# A nanobody against SpoIIID

The starting design was a 121-residue nanobody modelled against a largely helical surface of SpoIIID, a bacterial transcriptional regulator of sporulation.

Target sequence: MQDYIEQRVVEIGKYILATRATVRQVARFFGVSKSTVHKDVTDRLPRINQKMAKEVKKVLEHNKAERHLRGGEATRQKFLRLRQKST

Starting nanobody: QVQLQESGGGLVQAGGSLRLSCAASRSDISFDLMNWYRQPPGMQRELVATITALGYTSYADSVKGRFTISRDRARNTVYLQMNSLKPEDTGVYYCNAIYVDDPTGRVYNYWGQGTQVTVSS

Predicted structure:
């Protein structure tokens, strides 16, 4: 596996955990397709860091549930408000 | 706890420039994400710019082309170069750094105290 691809996969995973971004938002931010984001987090990330992959999956599943109600913006705003208390 | 310290704020005339700096108290932490937020008077805090460990960046539409986020990995410091400043850019600017622990996936979120930027017409 190329070091660049592995670095991108891990950084995408960390970005999702840090921001709770949707797949579409991640794809836009990193300049890759949504299918590339899916492959990175579902196929590649588990082979690199299984624990991180499980946490990323939880975020993506939560975002999918929120999309049926309101949309990914609501999830990002809730995350930003909660993070203010951690400092 | 990691402490973040912003500097470089102040009073500047419209059209002017400022450079904000944010230094972490620990040089041994490699942050995965560093952000600048701002809180205009009477408004909610809003994201201004983002930089990742690999150097990916993003900007709010209102600041694109005028602001540049960068980092100095050796000094564990993030910068915000603010050019062509407008009165609408007035607010408290907060540094935010996020560390994601590789073994666990846990997210650690750190905020600075903020630095005032005032842009006079």
């Amino acid at each position: 596996m190329q070091d660049y691809i592995e670095q991108r996969v891990v950084e995408i995973g960390k970005y999702i955990l840090a921001t709770r971004a949707t797949v579409r938002q991640v794809a836009r931010f990193f300049g890759v397709s949504k299918s590339t984001v899916h492959k990175d987090v579902t196929d590649r990330l588990p082979r690199i860091n299984q624990k991180m992959a499980k946490e990323v999956k939880k975020v993506l599943e939560h975002n999918k549930a929120e999309r049926h109600l309101r949309g990914g913006e609501a999830t990002r705003q809730k995350f930003l408000r909660l993070r203010q208390k951690s400092t | 706890q990691v402490q973040l310290q912003e500097s470089g704020g102040g009073l500047v005339q419209a059209g002017g420039s400022l450079r904000l700096s944010c230094a972490a108290s620990r040089s041994d932490i490699s942050f995965d994400l560093m952000n600048w937020y701002r809180q205009p008077p009477g408004m909610q805090r809003e994201l201004v710019a983002t930089i990742t460990a690999l150097g990916y960046t993003s900007y709010a539409d209102s600041v694109k082309g005028r602001f540049t986020i960068s980092r100095d990995r050796a000094r564990n410091t993030v910068y915000l170069q603010m050019n062509s400043l407008k009165p609408e850019d007035t607010g408290v600017y907060y540094c935010n750094a996020i560390y994601v622990d590789d073994p666990t996936g846990r997210v650690y979120n750190y905020w600075g105290q903020g630095t005032q930027v005032t842009v006079s017409s």

Residues are numbered sequentially along each chain, not by an antibody scheme. Every structure and binding change described here came from a computational model, and none was measured.

The nanobody's CDR2 loop hydrogen-bonded to target E11 and Y4 and rested on the aromatic pair F29 and F30. From CDR1, L33 lay against target Y15, while D32 formed a salt bridge with target K14. CDR3 supplied another salt bridge to K14, through D102, and covered target L17 and A18. Each variant was compared with the baseline, meaning the best design up to that point.

## CDR2 at E11, and the CDR3 loop

The first variant combined T52->E with N109->H. Binder T52 had hydrogen-bonded to target E11 and packed against E11 and F29, whereas N109 had no steady partner. The pair scored far below the baseline. E52 put a negative charge beside E11, binder D32 also ended up near that glutamate, and the backbone bonds from A53 and L54 to E11 disappeared. H109 only grazed target A18. Charge repulsion was the likely problem, although the substitutions were not separated.

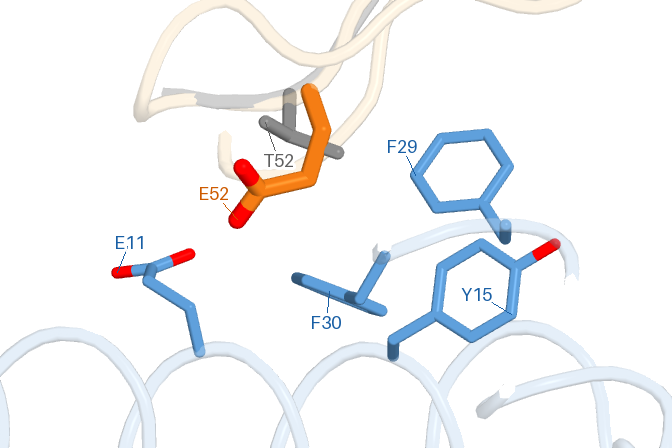
T52->E near E11, Y15, F29 and F30, with the old side chain gray, the new one orange and target residues blue. Dashes in these pictures mark polar contacts in a single prediction; the text follows the consensus of the predictions, so the two can differ.

N109->D placed an acid at that same unengaged CDR3 position. It was predicted to be neutral. The aspartate found no lasting contact either, so its charge probably had little to act on.

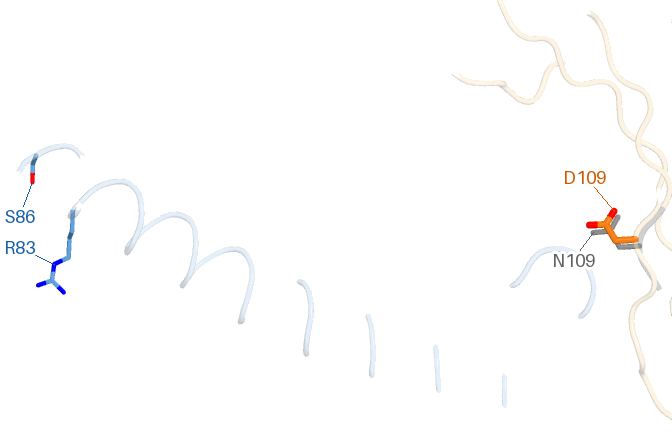
N109->D with target R83 and S86.

V100->M lengthened a CDR3 side chain that had packed against target K14. This was expected to reduce affinity sharply. The model could not place the variant reliably, leaving no contacts to interpret, but a compact, branched valine may fit this space better than a long methionine.

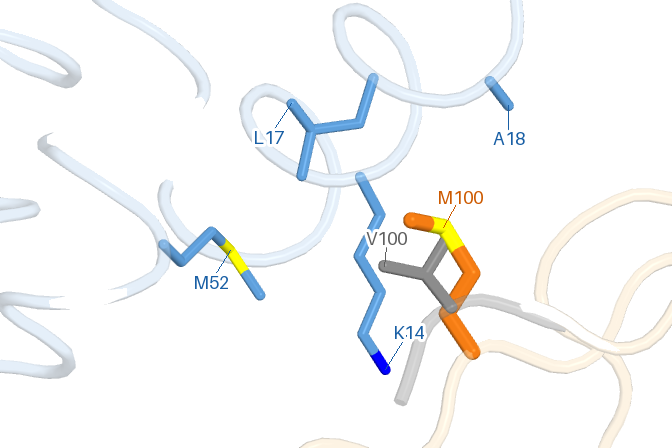
V100->M with target K14, L17, A18 and M52.

## The aromatic patch at Y4, F29 and F30

Next came Y56->I with V107->Q. Binder Y56 had hydrogen-bonded to target Y4 and lain against F29 and F30, while V107 had covered target L17 and A18. The variant was predicted to bind far worse. Its pose was uncertain, and with both sites altered, neither substitution could be blamed individually.

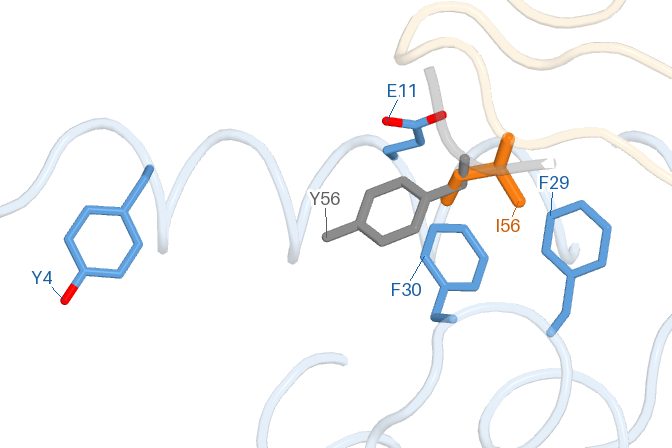
Y56->I with target Y4, E11, F29 and F30.

Y56->M changed only the tyrosine, replacing its ring and hydroxyl with a flexible chain. It scored below the baseline. Methionine still touched F29 and F30 but made no bond to Y4. Binder T50 also left F29, and A53 and L54 lost their backbone bonds to E11, suggesting that the tyrosine helped seat the whole loop.

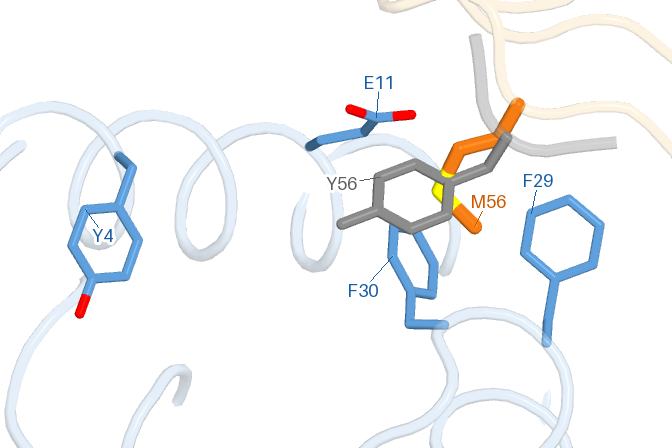
Y56->M with target Y4, E11, F29 and F30.

Y56->L offered the same patch a branched hydrophobic side chain. The substitution was predicted to be deleterious. Leucine reached both phenylalanines, but the pose shifted, and the Y4 bond and the backbone bonds to E11 were gone. Hydrophobic contact alone apparently did not replace what tyrosine provided.

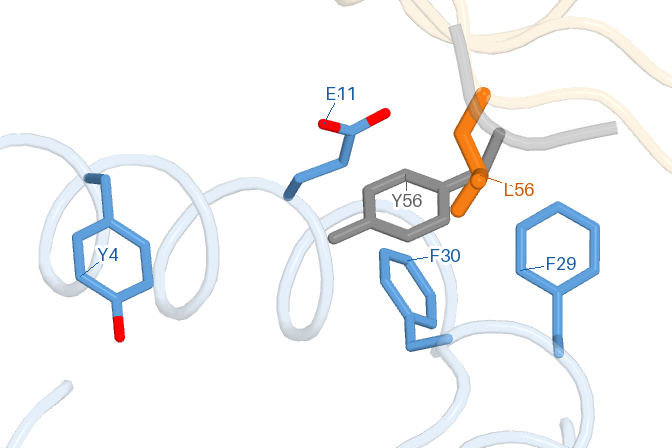
Y56->L with target Y4, E11, F29 and F30.

## CDR1 and the edges of CDR3

N109->S shortened the unpartnered asparagine in CDR3. The variant scored about level with the baseline. Serine likewise made no steady contact, so the interface seemed to have nothing to gain or lose from it.

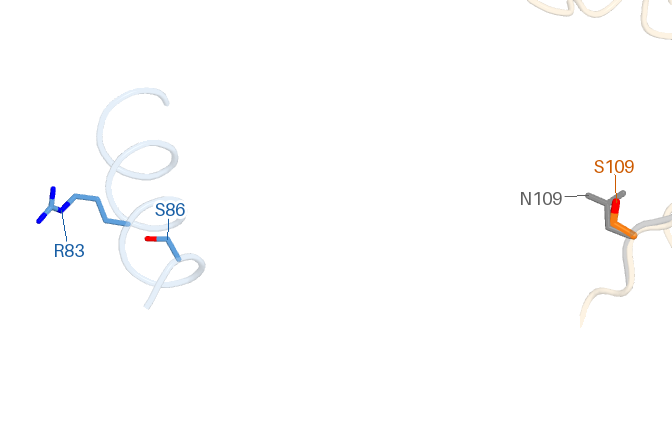
N109->S with target R83 and S86.

In CDR1, L33->I moved the branch point of the side chain that packed on target Y15. It was expected to enhance affinity, and this variant became the baseline. Isoleucine touched the same tyrosine, so the contacts did not explain the gain. Branching nearer the backbone may have given a snugger fit against the ring.

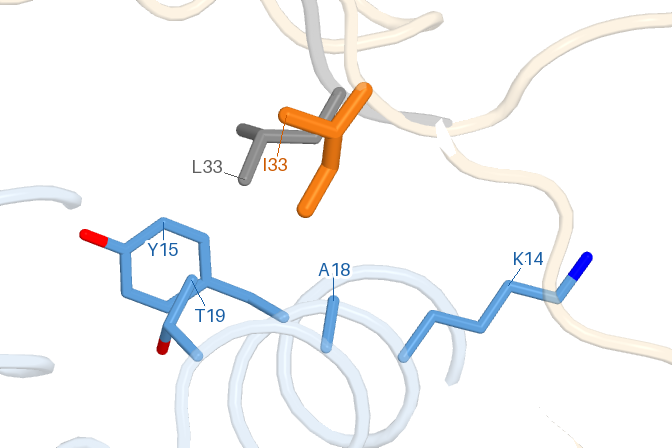
L33->I with target K14, Y15, A18 and T19.

N109->S was then made on the I33 background, where the asparagine still lacked a partner. Again it was predicted to be neutral. Serine brushed target S86, presumably too lightly to matter.

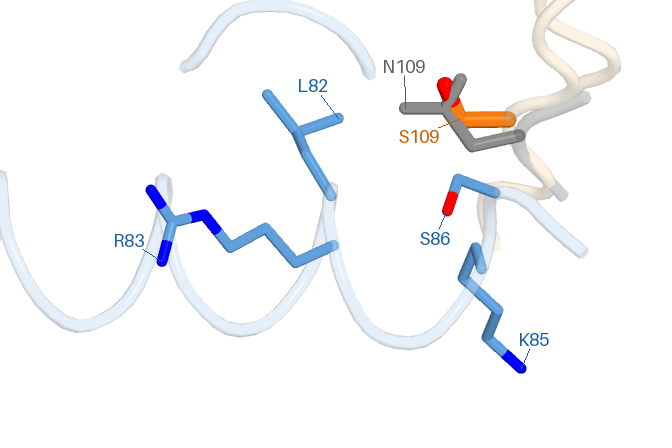
N109->S with target L82, R83, K85 and S86.

G105->A added a methyl group to a CDR3 glycine that had only skimmed target L17. The variant scored above the baseline and replaced it, now carrying I33 and A105. Alanine packed against target K51, M52 and E55. The added contact with this helix plausibly helped, and alanine's more restricted backbone may also have steadied the loop.

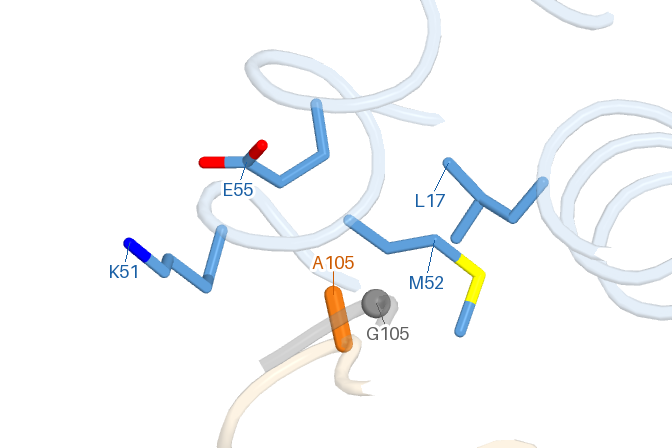
G105->A with target L17, K51, M52 and E55.

## CDR2 and its neighbours

A53->F put a large ring on a binder residue that had engaged target E11 through its backbone. Predicted binding was essentially unchanged. The backbone bond survived and the ring found no partner, suggesting that this side chain pointed away from the target.

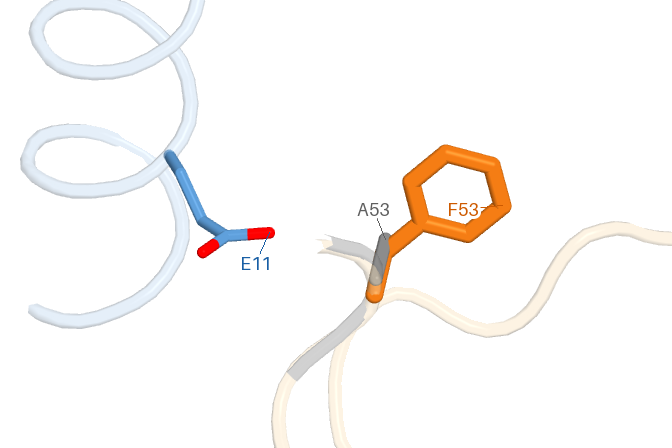
A53->F with target E11.

A53->K was paired with V100->Q, altering both that backbone-bonded alanine and the valine against target K14. Together they were predicted to be strongly deleterious. K53 kept the bond to E11 but brought positive charge close to K14, while Q100 packed on K14 and L17. Binder T52 stopped packing on E11, and A105 left K51. Repulsion from K53, a longer side chain at position 100, or both could have been responsible.

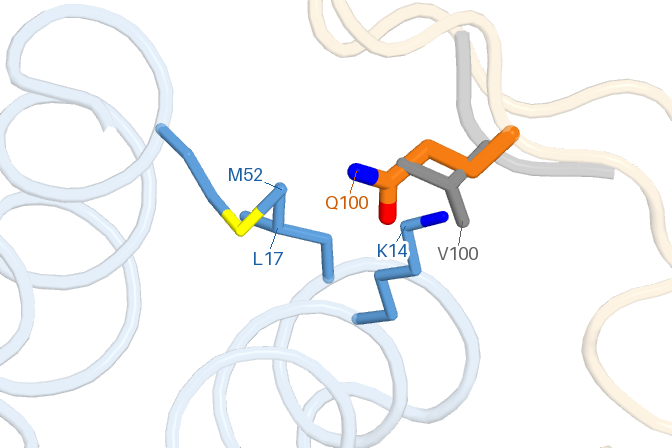
V100->Q with target K14, L17 and M52.

Y56->V with N109->R changed the tyrosine on the aromatic patch and the idle CDR3 asparagine. This variant scored about the same as the baseline, which was retained. Valine touched F29 and F30 without bonding to Y4, while arginine reached across to hydrogen-bond with the backbone of target A18. The new bond may have offset a loss at position 56, though neither substitution was tested alone.

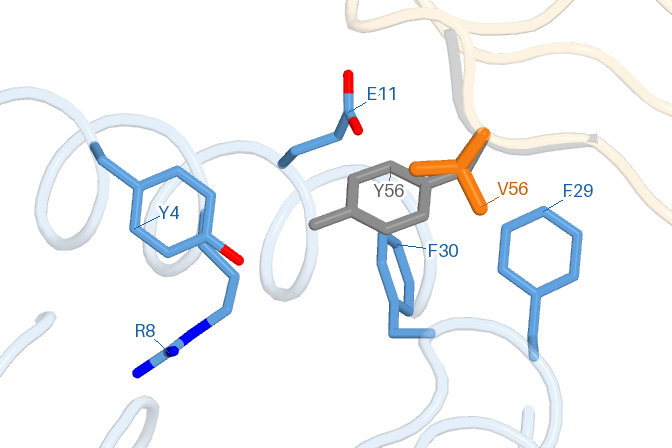
Y56->V with target Y4, R8, E11, F29 and F30.

Y56->L returned on the I33 and A105 background, again replacing the tyrosine that bonded to Y4. It was predicted to bind worse. Leucine kept the contacts with F29 and F30, and this time the Y4 bond was the only evident loss, strengthening the case that the tyrosine hydroxyl mattered.

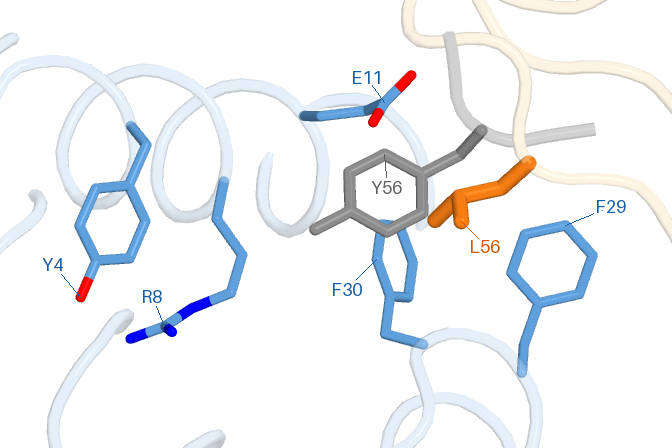
Y56->L with target Y4, R8, E11, F29 and F30.

T52->Y with Y56->L replaced the binder side chains that bonded to target E11 and Y4, respectively. The combination was expected to reduce affinity greatly. The pose shifted, leaving Y52 against Y15 and F29, and L56 against F29 alone. Binder I33 moved from Y15 to A18, T50 left F29, and W111 met target T87. Binder D32 stopped packing on K14 and approached the like-charged E11. Since Y56->L alone had cost less, the bulky Y52 probably added to the disruption.

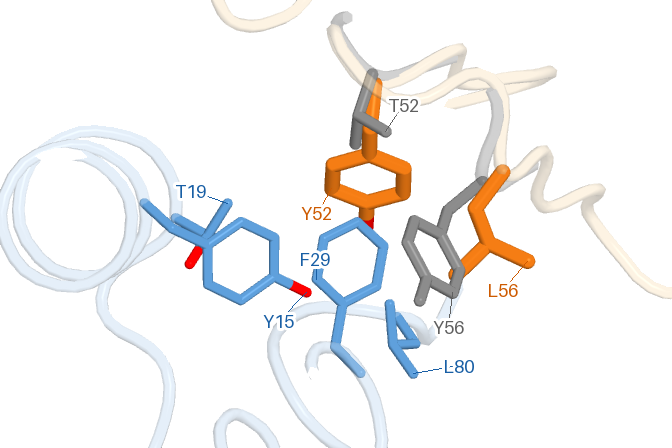
T52->Y and Y56->L with target Y15, T19, F29 and L80, the old binder laid onto the new pose.

T52->Q was combined with L54->N. Both original residues had packed on and hydrogen-bonded to target E11, L54 through its backbone, and the leucine had also touched Q7. The variant fell far below the baseline in score. No dependable pose emerged, so the cause remained unclear, although amides can form hydrogen bonds and polarity was evidently not enough.

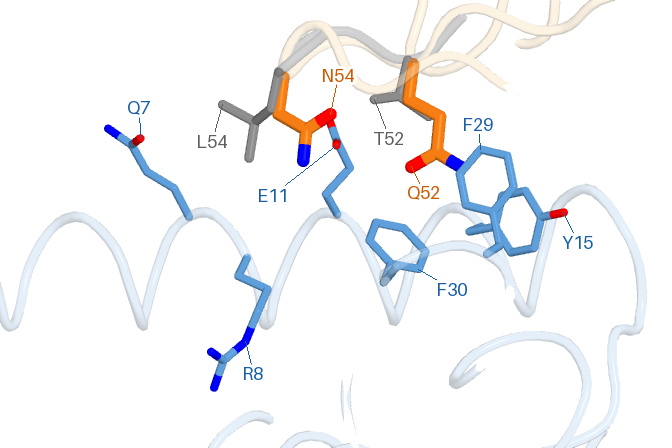
T52->Q and L54->N with target Q7, R8, E11, Y15, F29 and F30, the variant laid onto the earlier design's pose.

## The L17 and A18 surface, and the CDR2 core

V107->K put a long, charged side chain in place of a CDR3 valine that, in this baseline, rested on target L17. The substitution was predicted to be deleterious. Lysine packed on A18 and hydrogen-bonded to its backbone, but no longer covered L17. The new bond apparently did not repay the lost hydrophobic contact.

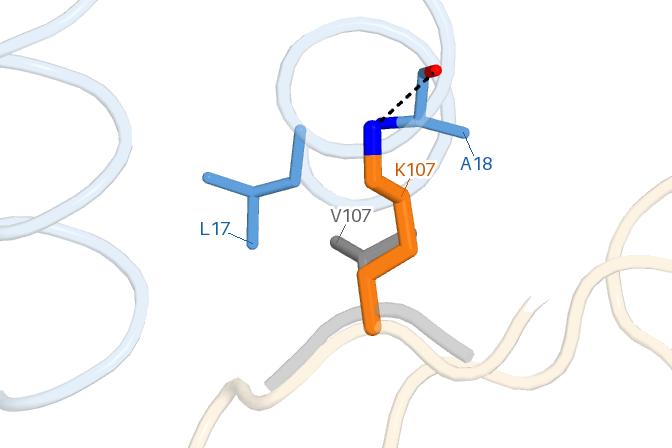
V107->K with target L17 and A18.

T52->D with Y56->W again altered the binder's partners for E11 and Y4. The pair was predicted to bind much worse. Tryptophan lay on F29 and F30 without a bond to Y4. D52 still touched F29, but both it and D32 sat near the negative E11. The backbone bonds to E11 vanished, as did the contact between A105 and target K51. The resemblance to the E52 variant pointed to repulsion, though tryptophan may have contributed.

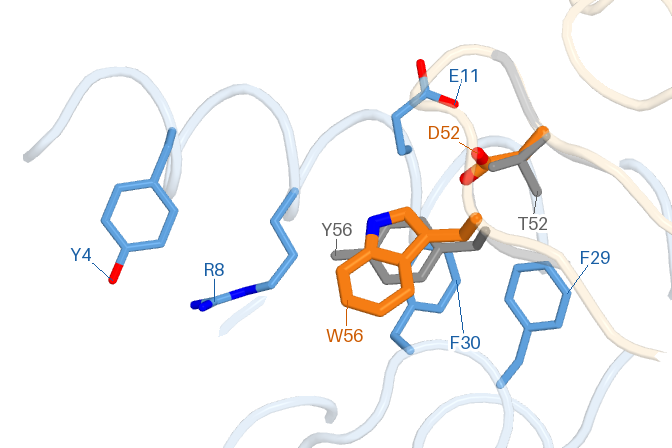
Y56->W and T52->D with target Y4, R8, E11, F29 and F30.

P103->A with N109->R changed a CDR3 proline that had grazed target K51, along with the unengaged asparagine. The variant was expected to enhance affinity and became the baseline. A103 remained in faint contact with K51, while A105 lost its packing there. R109 again bonded to the backbone of A18, this time with Y56 intact. That bond was a plausible source of the gain, but a change in the loop from removing proline could also have helped.

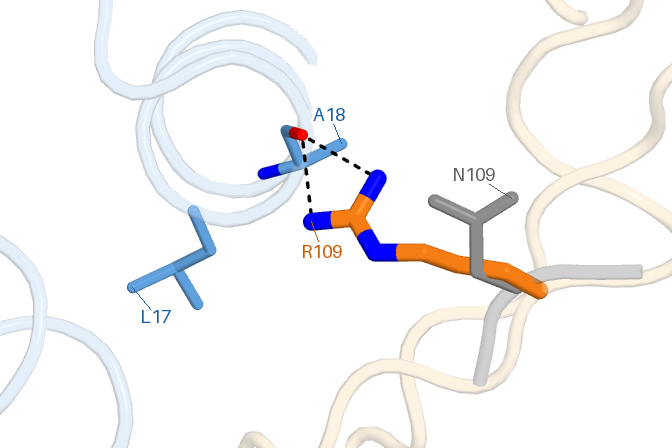
N109->R with target L17 and A18.

## What SpoIIID wants from a binder

The best design overall carried L33->I, P103->A, G105->A and N109->R. It scored far above the starting nanobody, with a confidently predicted interface.

Final nanobody: QVQLQESGGGLVQAGGSLRLSCAASRSDISFDIMNWYRQPPGMQRELVATITALGYTSYADSVKGRFTISRDRARNTVYLQMNSLKPEDTGVYYCNAIYVDDATARVYRYWGQGTQVTVSS

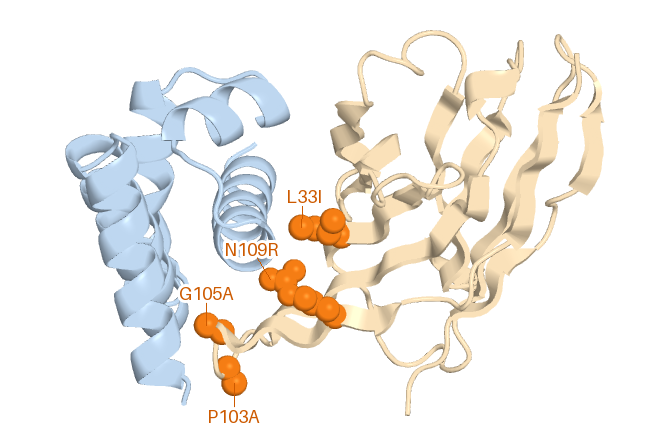
The final complex, with the target pale blue, the binder pale orange and the side chains that differ from the start as orange spheres.

The predictions favored preserving CDR2. Small, uncharged T52 and the backbone of binder residues 53 and 54 held target E11, while Y56 supplied both a ring for F29 and F30 and a hydroxyl for Y4. Around target K14, the favored designs kept binder D32 and D102 as salt-bridge partners, though neither was varied, and a compact valine at position 100.

Elsewhere, the model preferred modest hydrophobic side chains: binder I33 against Y15, V107 against L17 and A18, and A105 against the helix bearing E55. At position 109, short polar residues were interchangeable, whereas arginine reached the A18 backbone and was favored in company with A103.

The predictions argued against acidic or bulky residues at binder position 52, longer side chains at 100, lysine at 107, and giving up the tyrosine at 56. More tentatively, they also disfavored placing positive charge next to target K14.